Scientist: The target is the YubB ferredoxin-like domain-containing protein from the Chryseobacterium group.

Target sequence: MKSISLNLFSIDELSQEAQGQAFERYRHFNVEDTHWFEGEYEDFTAICKTIGIMIDKDSIFFSGFWSQGNGSTFKSTIDEVKFIKGIKSEAWKEYAPTLELYFNDCPCDERVIRLIKKGFIECSWSTETPNRGYWLETWTDYHYIPSRDTLQPNIDYELEKLDKWLRGCLNRLNSYLYKSLERQYEFETSDKSLKEVFEANEYLFTEDGKMANNLLDLAI

Starting minibinder: MLIDAEVEPEKTKDSDGRTLFIFRVYFPDGSKIVFLSRENRTSRPTLEQRYRLHRNLLRKKGINLRRR

Here is the predicted structure of the unmutated complex.
Amino acid sequence: MKSISLNLFSIDELSQEAQGQAFERYRHFNVEDTHWFEGEYEDFTAICKTIGIMIDKDSIFFSGFWSQGNGSTFKSTIDEVKFIKGIKSEAWKEYAPTLELYFNDCPCDERVIRLIKKGFIECSWSTETPNRGYWLETWTDYHYIPSRDTLQPNIDYELEKLDKWLRGCLNRLNSYLYKSLERQYEFETSDKSLKEVFEANEYLFTEDGKMANNLLDLAI
Amino acid sequence: MLIDAEVEPEKTKDSDGRTLFIFRVYFPDGSKIVFLSRENRTSRPTLEQRYRLHRNLLRKKGINLRRR
Repeated sequence: MKSISLNLFSIDELSQEAQGQAFERYRHFNVEDTHWFEGEYEDFTAICKTIGIMIDKDSIFFSGFWSQGNGSTFKSTIDEVKFIKGIKSEAWKEYAPTLELYFNDCPCDERVIRLIKKGFIECSWSTETPNRGYWLETWTDYHYIPSRDTLQPNIDYELEKLDKWLRGCLNRLNSYLYKSLERQYEFETSDKSLKEVFEANEYLFTEDGKMANNLLDLAI
Repeated sequence: MLIDAEVEPEKTKDSDGRTLFIFRVYFPDGSKIVFLSRENRTSRPTLEQRYRLHRNLLRKKGINLRRR
């Protein structure tokens, strides 16, 4: 029979140098093969729903962070009446008090807004995910019933203003999504978050900061 | 096949005063895993919302959570 004696330490018992080595060794412990982002998706879906944006099932994607080509995207359909009303009433603020969208007013003529609310202008508003990349593709189409060709002069101009406003709001939402994911990732990979997880799970380490909760791995 | 596990959900505060949800998961072999979850900067999930999230995610990994 051959015996091995090994001193094991909690994260707090390690030297400052060994603790730093443990953090670097396990930097991605909380994000590797985990669903750390699913809560962020759920919260974003709830925020969007308050303003008439219905995100499709399993249609939020991102690539992060801090590299070219990184970003976020989502597929949705948008209820134009709920969206216009929701922005005006700041309906998202209960869920996302720090999010700033365009306040108080749709920027186009109120007469055009009334035609939309009454169903004389049908809007088709959606977002799509690109085949390659992580950005928001916004699709808009408008159909109106031409019962009176002189009723609303400059209708096309006002719809262009509405379209620009919608795209601006959606881009702010997508930026909010990306930043929320980035902040959560930075938190999950922080020394503080790692230490709390190590303490909560009562993980033990070798003197040089290698996780030792599987004795077979240590005994190699 | 699903592995049955029991969970003890807890709501508390971290050292910075942020809401902290603790999920202690107990497996039939006597092993334990602890999941920590915090409120986001912009939303305030309830303990129940976070529990359902973890339950659904672990079910995809073949783990069936039950409350203790």

All structures and binding effects here, however believable, are computed rather than measured.

What does R38Y/R41P do to the binder?

Colleague: It is predicted to be damaging, so the starting design remains the running best. Binder Y38 still lies against target F187, but a hydrogen bond replaces the arginine's salt bridge to target E196. Proline removes a positive charge near target R183, yet hardly reaches that residue. Either mutation could be responsible.

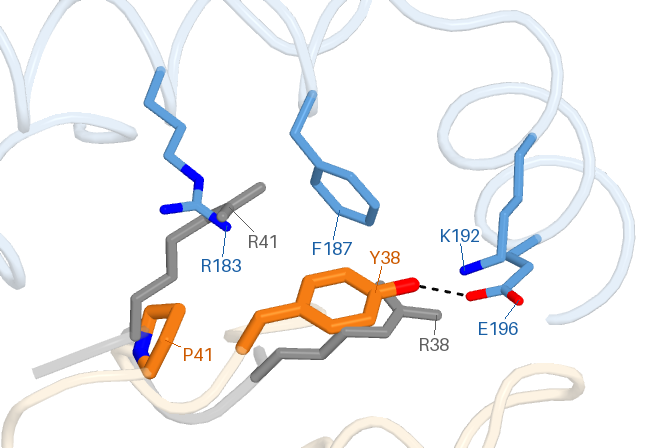
R38Y/R41P is shown with old side chains in gray, new ones in orange, and target R183, F187, K192 and E196 in blue. These views use one predicted model apiece and draw its polar contacts as dashes; a bond that most other predictions lack is treated as absent in the text.

Scientist: How about T42D/N56R/R67V?

Colleague: That mutant is expected to help and becomes the running best. In the binder's loop, T42 rests on target A96, whereas D42 meets target L99, hydrogen-bonds to Y176 and pairs with R183. On the binder's helix, R56 gains a salt bridge to target E42, while position 67 has no lasting contact either way. The new charge pairs probably contribute, though neither is tested alone.

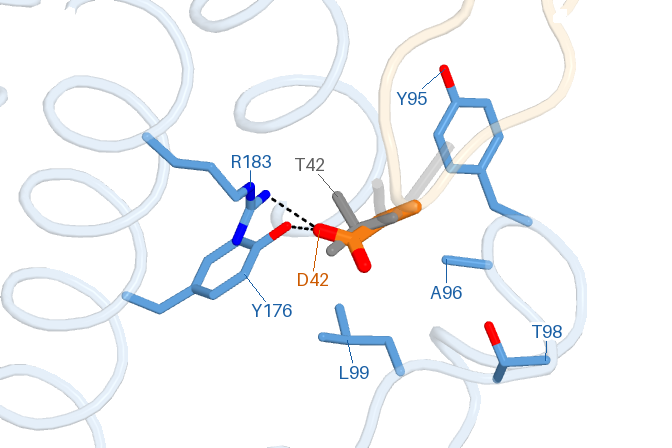
T42D is shown with target A96, L99, Y176 and R183.

Scientist: What happens on adding S37M/R41P?

Colleague: The pair is predicted to be advantageous and is carried forward. Binder position 37, on the third strand, makes no stable target contact before or after. P41 now sits against target R183, where arginine puts like charges together. Relieving that repulsion may matter, although the first mutant shows that proline guarantees no gain.

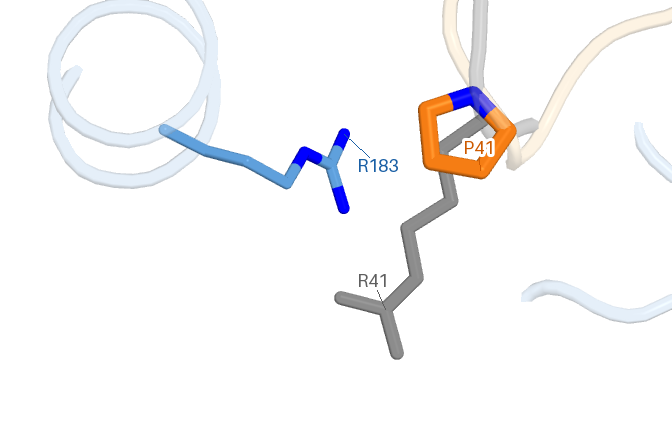
R41P is shown beside target R183.

Scientist: And the reversions M37S/D42T/R56N?

Colleague: They are expected to hurt badly and are dropped. The mutant cannot be placed reliably on the target, so its contacts are unknown. In the running best, M37 has no steady partner and R56 only grazes target E38, while D42 engages target L99, Y176 and R183. That makes losing the aspartate my main suspect.

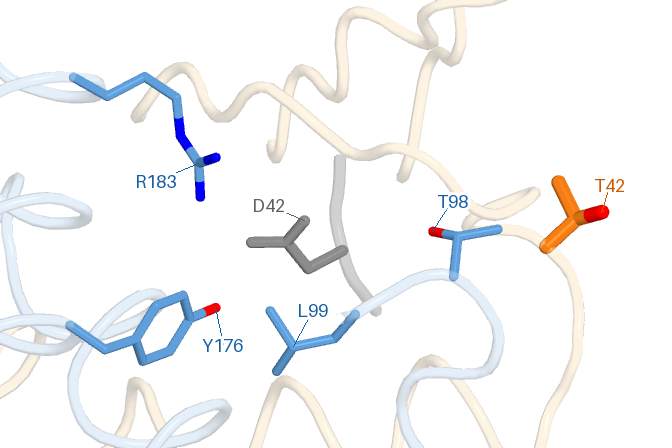
D42T, laid onto the earlier design's pose, is shown with target T98, L99, Y176 and R183.

Scientist: What does S43G/R50Y give?

Colleague: It is predicted to be severely damaging, with no dependable binding pose. In the running best, loop residue S43 hydrogen-bonds to target D43 and touches Y95, and helix residue R50 pairs with target E42 and D43. Glycine lacks the hydroxyl and tyrosine the charge, so either could loosen the hold on this acidic patch.

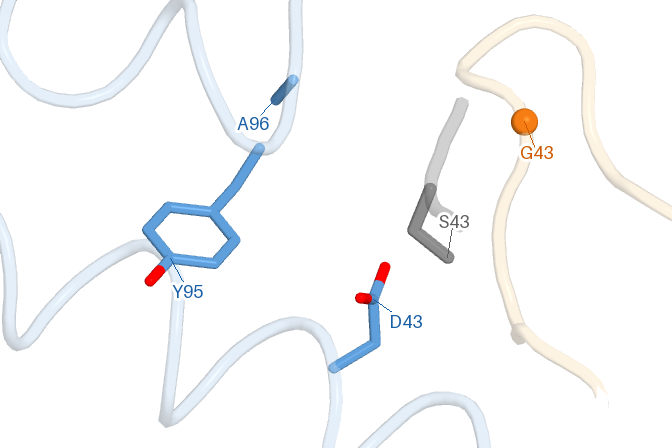
S43G is shown with target D43, Y95 and A96.

Scientist: How does V34S/K61Y fare?

Colleague: It is expected to hurt a great deal. On the binder's third strand, S34 keeps valine's contact with target A200 and its backbone hydrogen bond to N201, even adding a bond to the A200 backbone. Binder Y61 gives up lysine's faint contact with target D33 and H35. Elsewhere, binder R38 loses its salt bridge to target E196. The local changes hardly explain so large a drop.

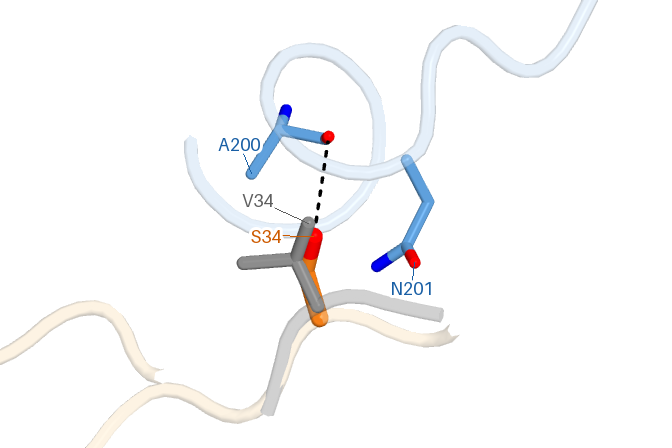
V34S is shown with target A200 and N201.

Scientist: What about N40Y/S43D?

Colleague: This mutant is predicted to be very damaging, and its position on the target is uncertain. In the running best, N40 hydrogen-bonds to target E40 and R183, and S43 to target D43. Tyrosine may be too bulky for that polar site, and the new aspartate would face another acid.

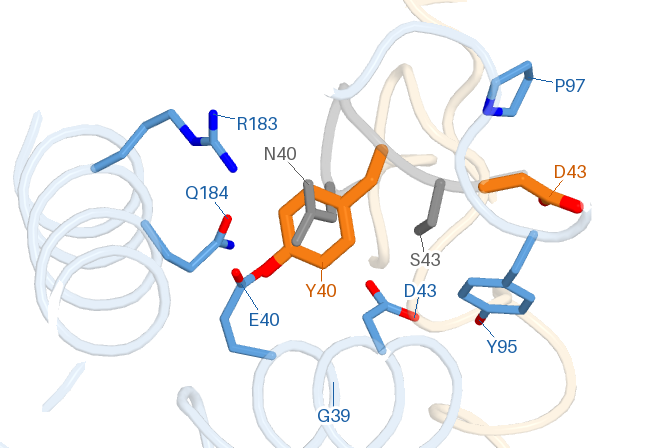
N40Y/S43D, laid onto the earlier design's pose, is shown with target E40, D43, Y95 and R183.

Scientist: And I22V/R38Y?

Colleague: That combination is predicted to be advantageous and becomes the running best. Binder position 22, on the second strand, stays out of the interface. Y38 trades arginine's polar links to target E188, S193 and E196 for contact with F187, and binder D16 settles against target K192. An aromatic neighbor plausibly suits F187, but R38Y also appears in the damaging first mutant, so its value may depend on the surrounding sequence.

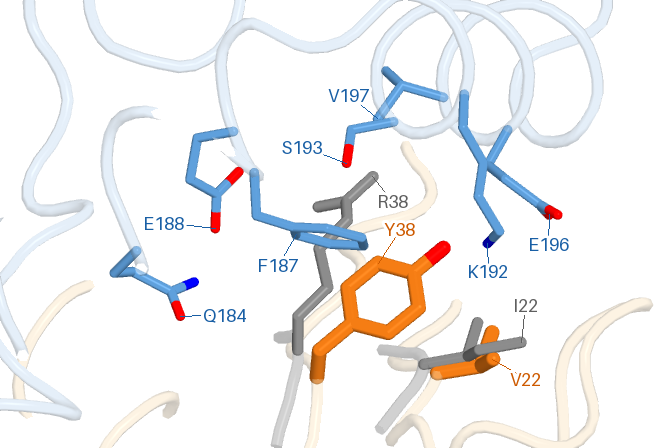
I22V/R38Y is shown with target F187, E188, S193 and E196.

Scientist: What comes of D16Y/L36V?

Colleague: It is expected to hurt, so it is not kept. Binder L36 spans target E196, V197 and A200, while the shorter valine reaches only V197. In the binder's loop, Y16 still touches target K192, but nearby binder D14 loses its salt bridge to that lysine. Reduced reach and poorer charge pairing are both possible causes.

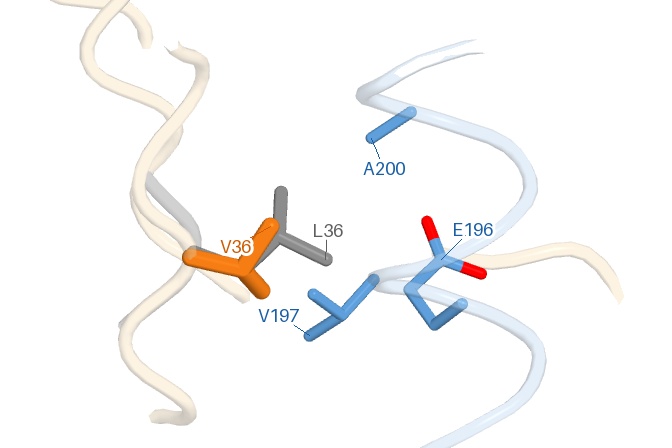
L36V is shown with target E196, V197 and A200.

Scientist: How about R18M/R50H?

Colleague: These mutations are predicted to be highly damaging, leaving no trustworthy model of the complex. They replace binder R18, which leans on target F187 from the second strand, and R50, which bridges to target E42 and D43. Histidine is shorter and mostly neutral, so the result fits a need for charge at position 50, without isolating it.

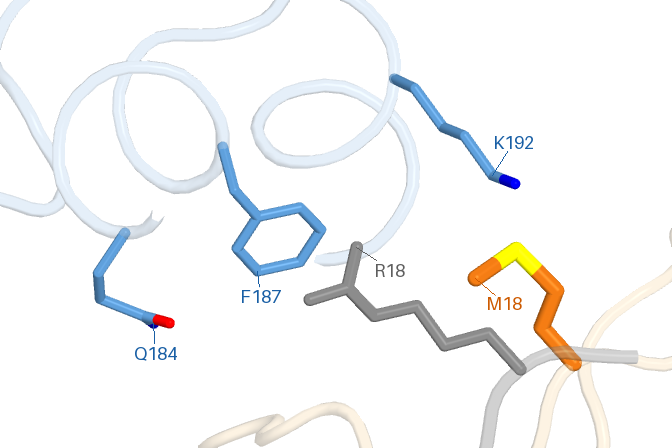
R18M is shown with target Q184, F187 and K192.

Scientist: What does I33V/R44K/L57I do?

Colleague: It is predicted to be tolerated, with no clear change, and the running best stands. Binder position 33 still only brushes target N201, and I57 covers target H35 and E38 as leucine does. K44 loses arginine's contact with target P97, while binder K60 gains a salt bridge to target E38. These may offset each other.

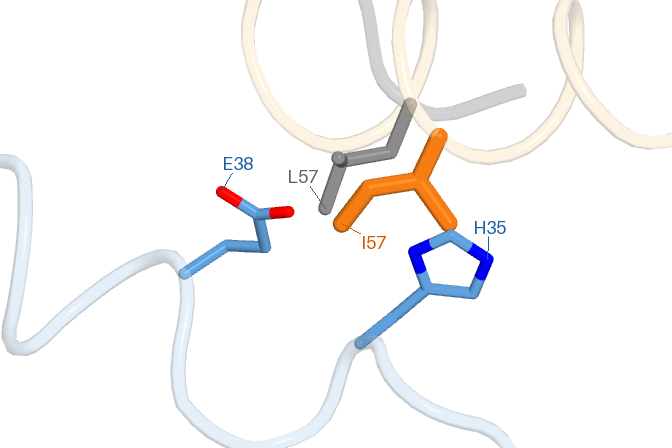
L57I is shown with target H35 and E38.

Scientist: And E39Q/L57I?

Colleague: This pair is expected to help, and both mutations are carried forward. Binder E39 has no stable partner, but Q39 hydrogen-bonds to target D43, as binder S43 gives up its own bond there. I57 keeps leucine's contacts, and binder Y38 gains contacts with target Q184, S193 and E196. Replacing an acid with an amide beside an acidic surface seems the likelier cause, since L57I also occurs in the preceding neutral mutant.

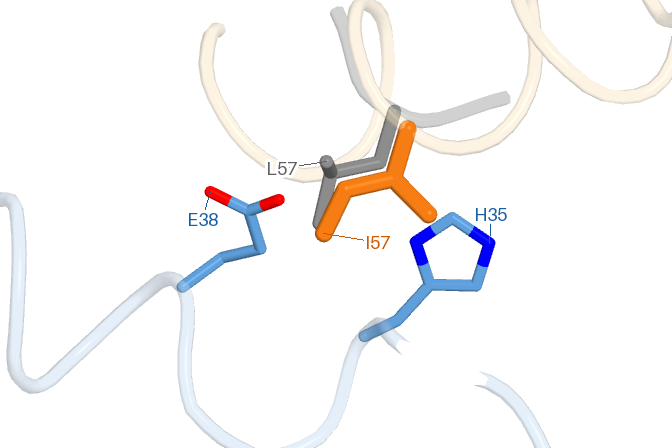
L57I is shown beside target H35 and E38.

Scientist: What is the outcome for R44S/L53F?

Colleague: It is predicted to be strongly damaging. Binder S44 retains the backbone hydrogen bond to target Y95 but no longer reaches P97. On the binder's helix, F53 adds target G39 to leucine's contacts with E38 and E42. Meanwhile, binder R50 loses its hydrogen bond to target G39, and N40 its bond to target D43. The larger ring may disturb these polar neighbors.

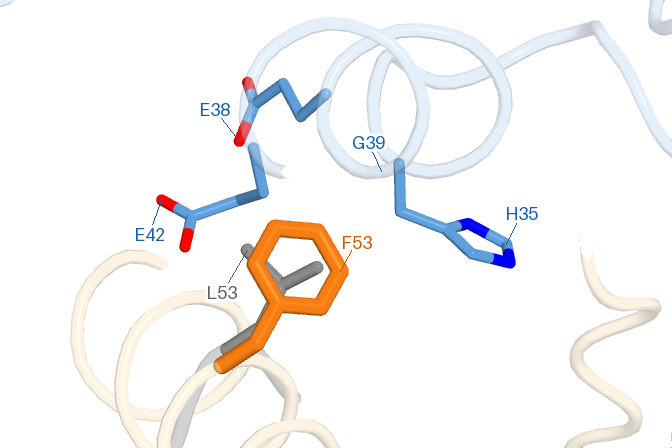
L53F is shown with target H35, E38, G39 and E42.

Scientist: How does Y38R/K61Q compare?

Colleague: It is expected to hurt considerably. Binder R38 keeps the contact with target F187 but loses tyrosine's links to Q184, S193 and E196. Binder Q61 swaps a salt bridge with target D33 for a hydrogen bond to H35. Tyrosine appears to fit this version of the binder better, though the lost lysine may share the blame.

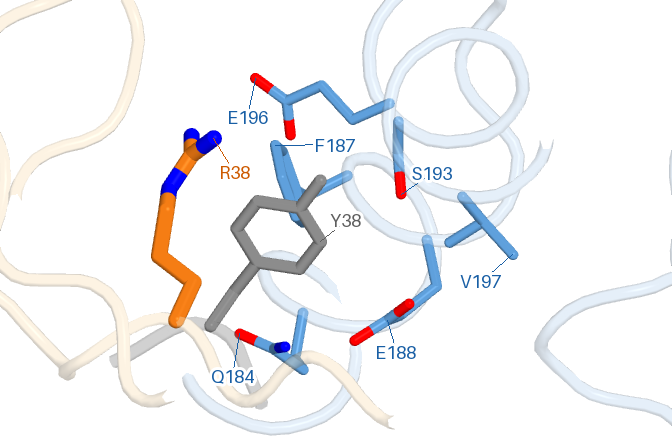
Y38R is shown with target Q184, F187, S193 and E196.

Scientist: What about N40F/K61R?

Colleague: That mutant is predicted to be severely damaging. Binder N40 hydrogen-bonds to target E40 and D43, which a phenyl ring cannot do, and F40 lies against target R183 and F187 instead. Neighboring binder P41 and D42 lose contact with target R183 and L99, respectively. Binder R61 also fails to keep the salt bridge to target D33, despite its positive charge.

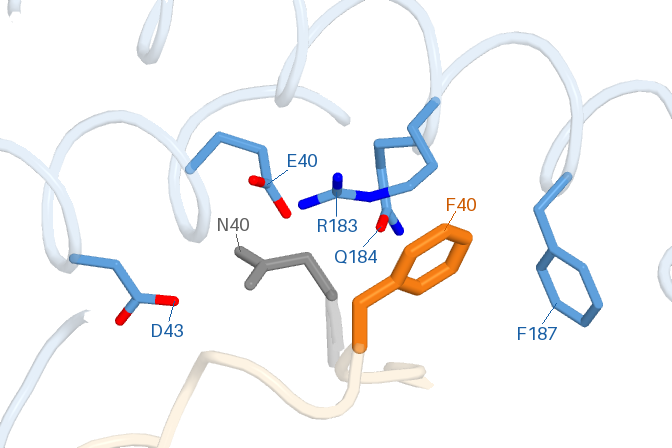
N40F is shown with target E40, D43, R183 and F187.

Scientist: And N40R/R44Y?

Colleague: It is expected to hurt greatly. Binder R40 forms a salt bridge with target E40 but lacks asparagine's bond to D43. Binder Y44 loses both the backbone bond to target Y95 and the contact with P97. Every mutant replacing N40 with something larger fares poorly, suggesting that a compact amide fits, although each carries another mutation.

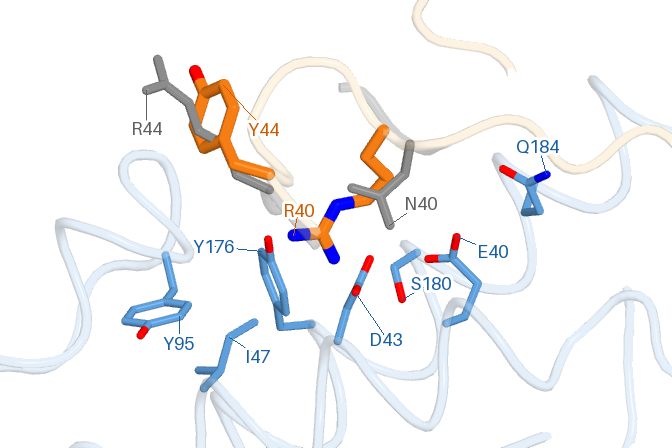
N40R/R44Y is shown with target E40, D43 and Y95.

Scientist: What happens with R44K/R50E?

Colleague: The pair is predicted to be very damaging. Neither new side chain holds on to the target: position 44 leaves target Y95 and P97, and position 50 leaves target G39, E42 and D43. Because R44K appears in a tolerated mutant, the likelier cause is R50E, which puts a negative charge opposite the acidic patch.

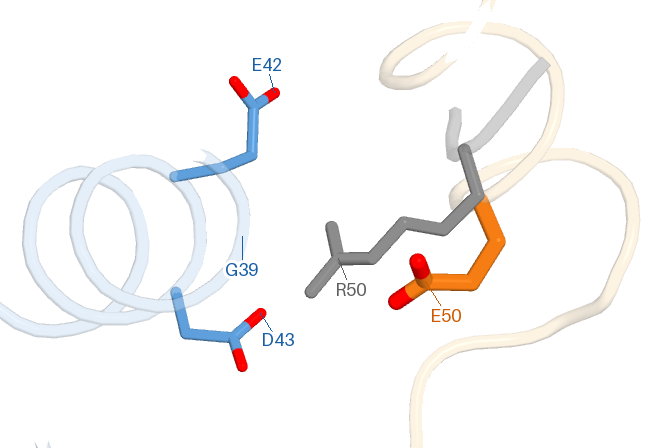
R50E is shown with target G39, E42 and D43.

Scientist: How does L36I/I57E fare?

Colleague: It is expected to hurt, and the running best is unchanged. Binder I36 keeps target E196 and V197 but misses A200, as valine does. Binder E57 still rests on target H35 and E38, but now sets its negative charge next to that glutamate. Either change could account for the decline.

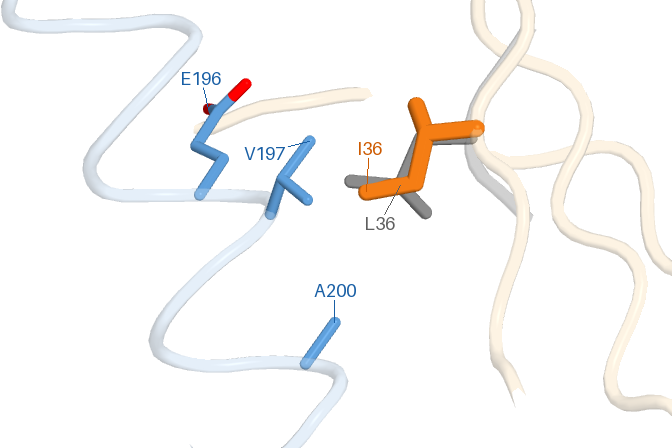
L36I is shown with target E196, V197 and A200.

Scientist: Which design is best overall?

Colleague: The one carrying I22V/S37M/R38Y/E39Q/R41P/T42D/N56R/L57I/R67V. Together these mutations are predicted to be highly advantageous over the start, and the interface is modelled with confidence.

Final sequence: MLIDAEVEPEKTKDSDGRTLFVFRVYFPDGSKIVFLMYQNPDSRPTLEQRYRLHRRILRKKGINLRVR

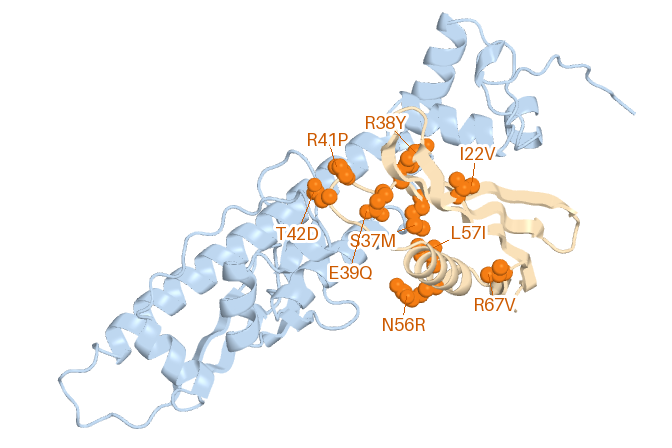
The whole final complex is shown with the target in pale blue, the binder in pale orange, and side chains that differ from the start as orange spheres.

Scientist: So what does this target want from a binder?

Colleague: The predictions favor positive or neutral polar groups facing its acidic stretch. On the binder's helix, that means R50 against target E42 and D43, supported by R56, K60 and K61, with aliphatic L53 and I57 over target E38. In the binder's loop, they favor the amides Q39 and N40 near target D43, P41 against target R183, and D42 reaching target Y176 and R183. Binder R44 adds contact with target Y95 and P97.

Along the binder's third strand, they favor hydrophobic and aromatic side chains: V34 and L36 on target A200, and Y38 against target F187 and E196.

They disfavor losing the charge at binder position 50, adding bulk at 40 or 53, placing acids at 43 or 57, and using beta-branched residues at 36. Since every mutant combines mutations, these preferences are inferences, best supported where different substitutions agree, as at positions 36, 40 and 50.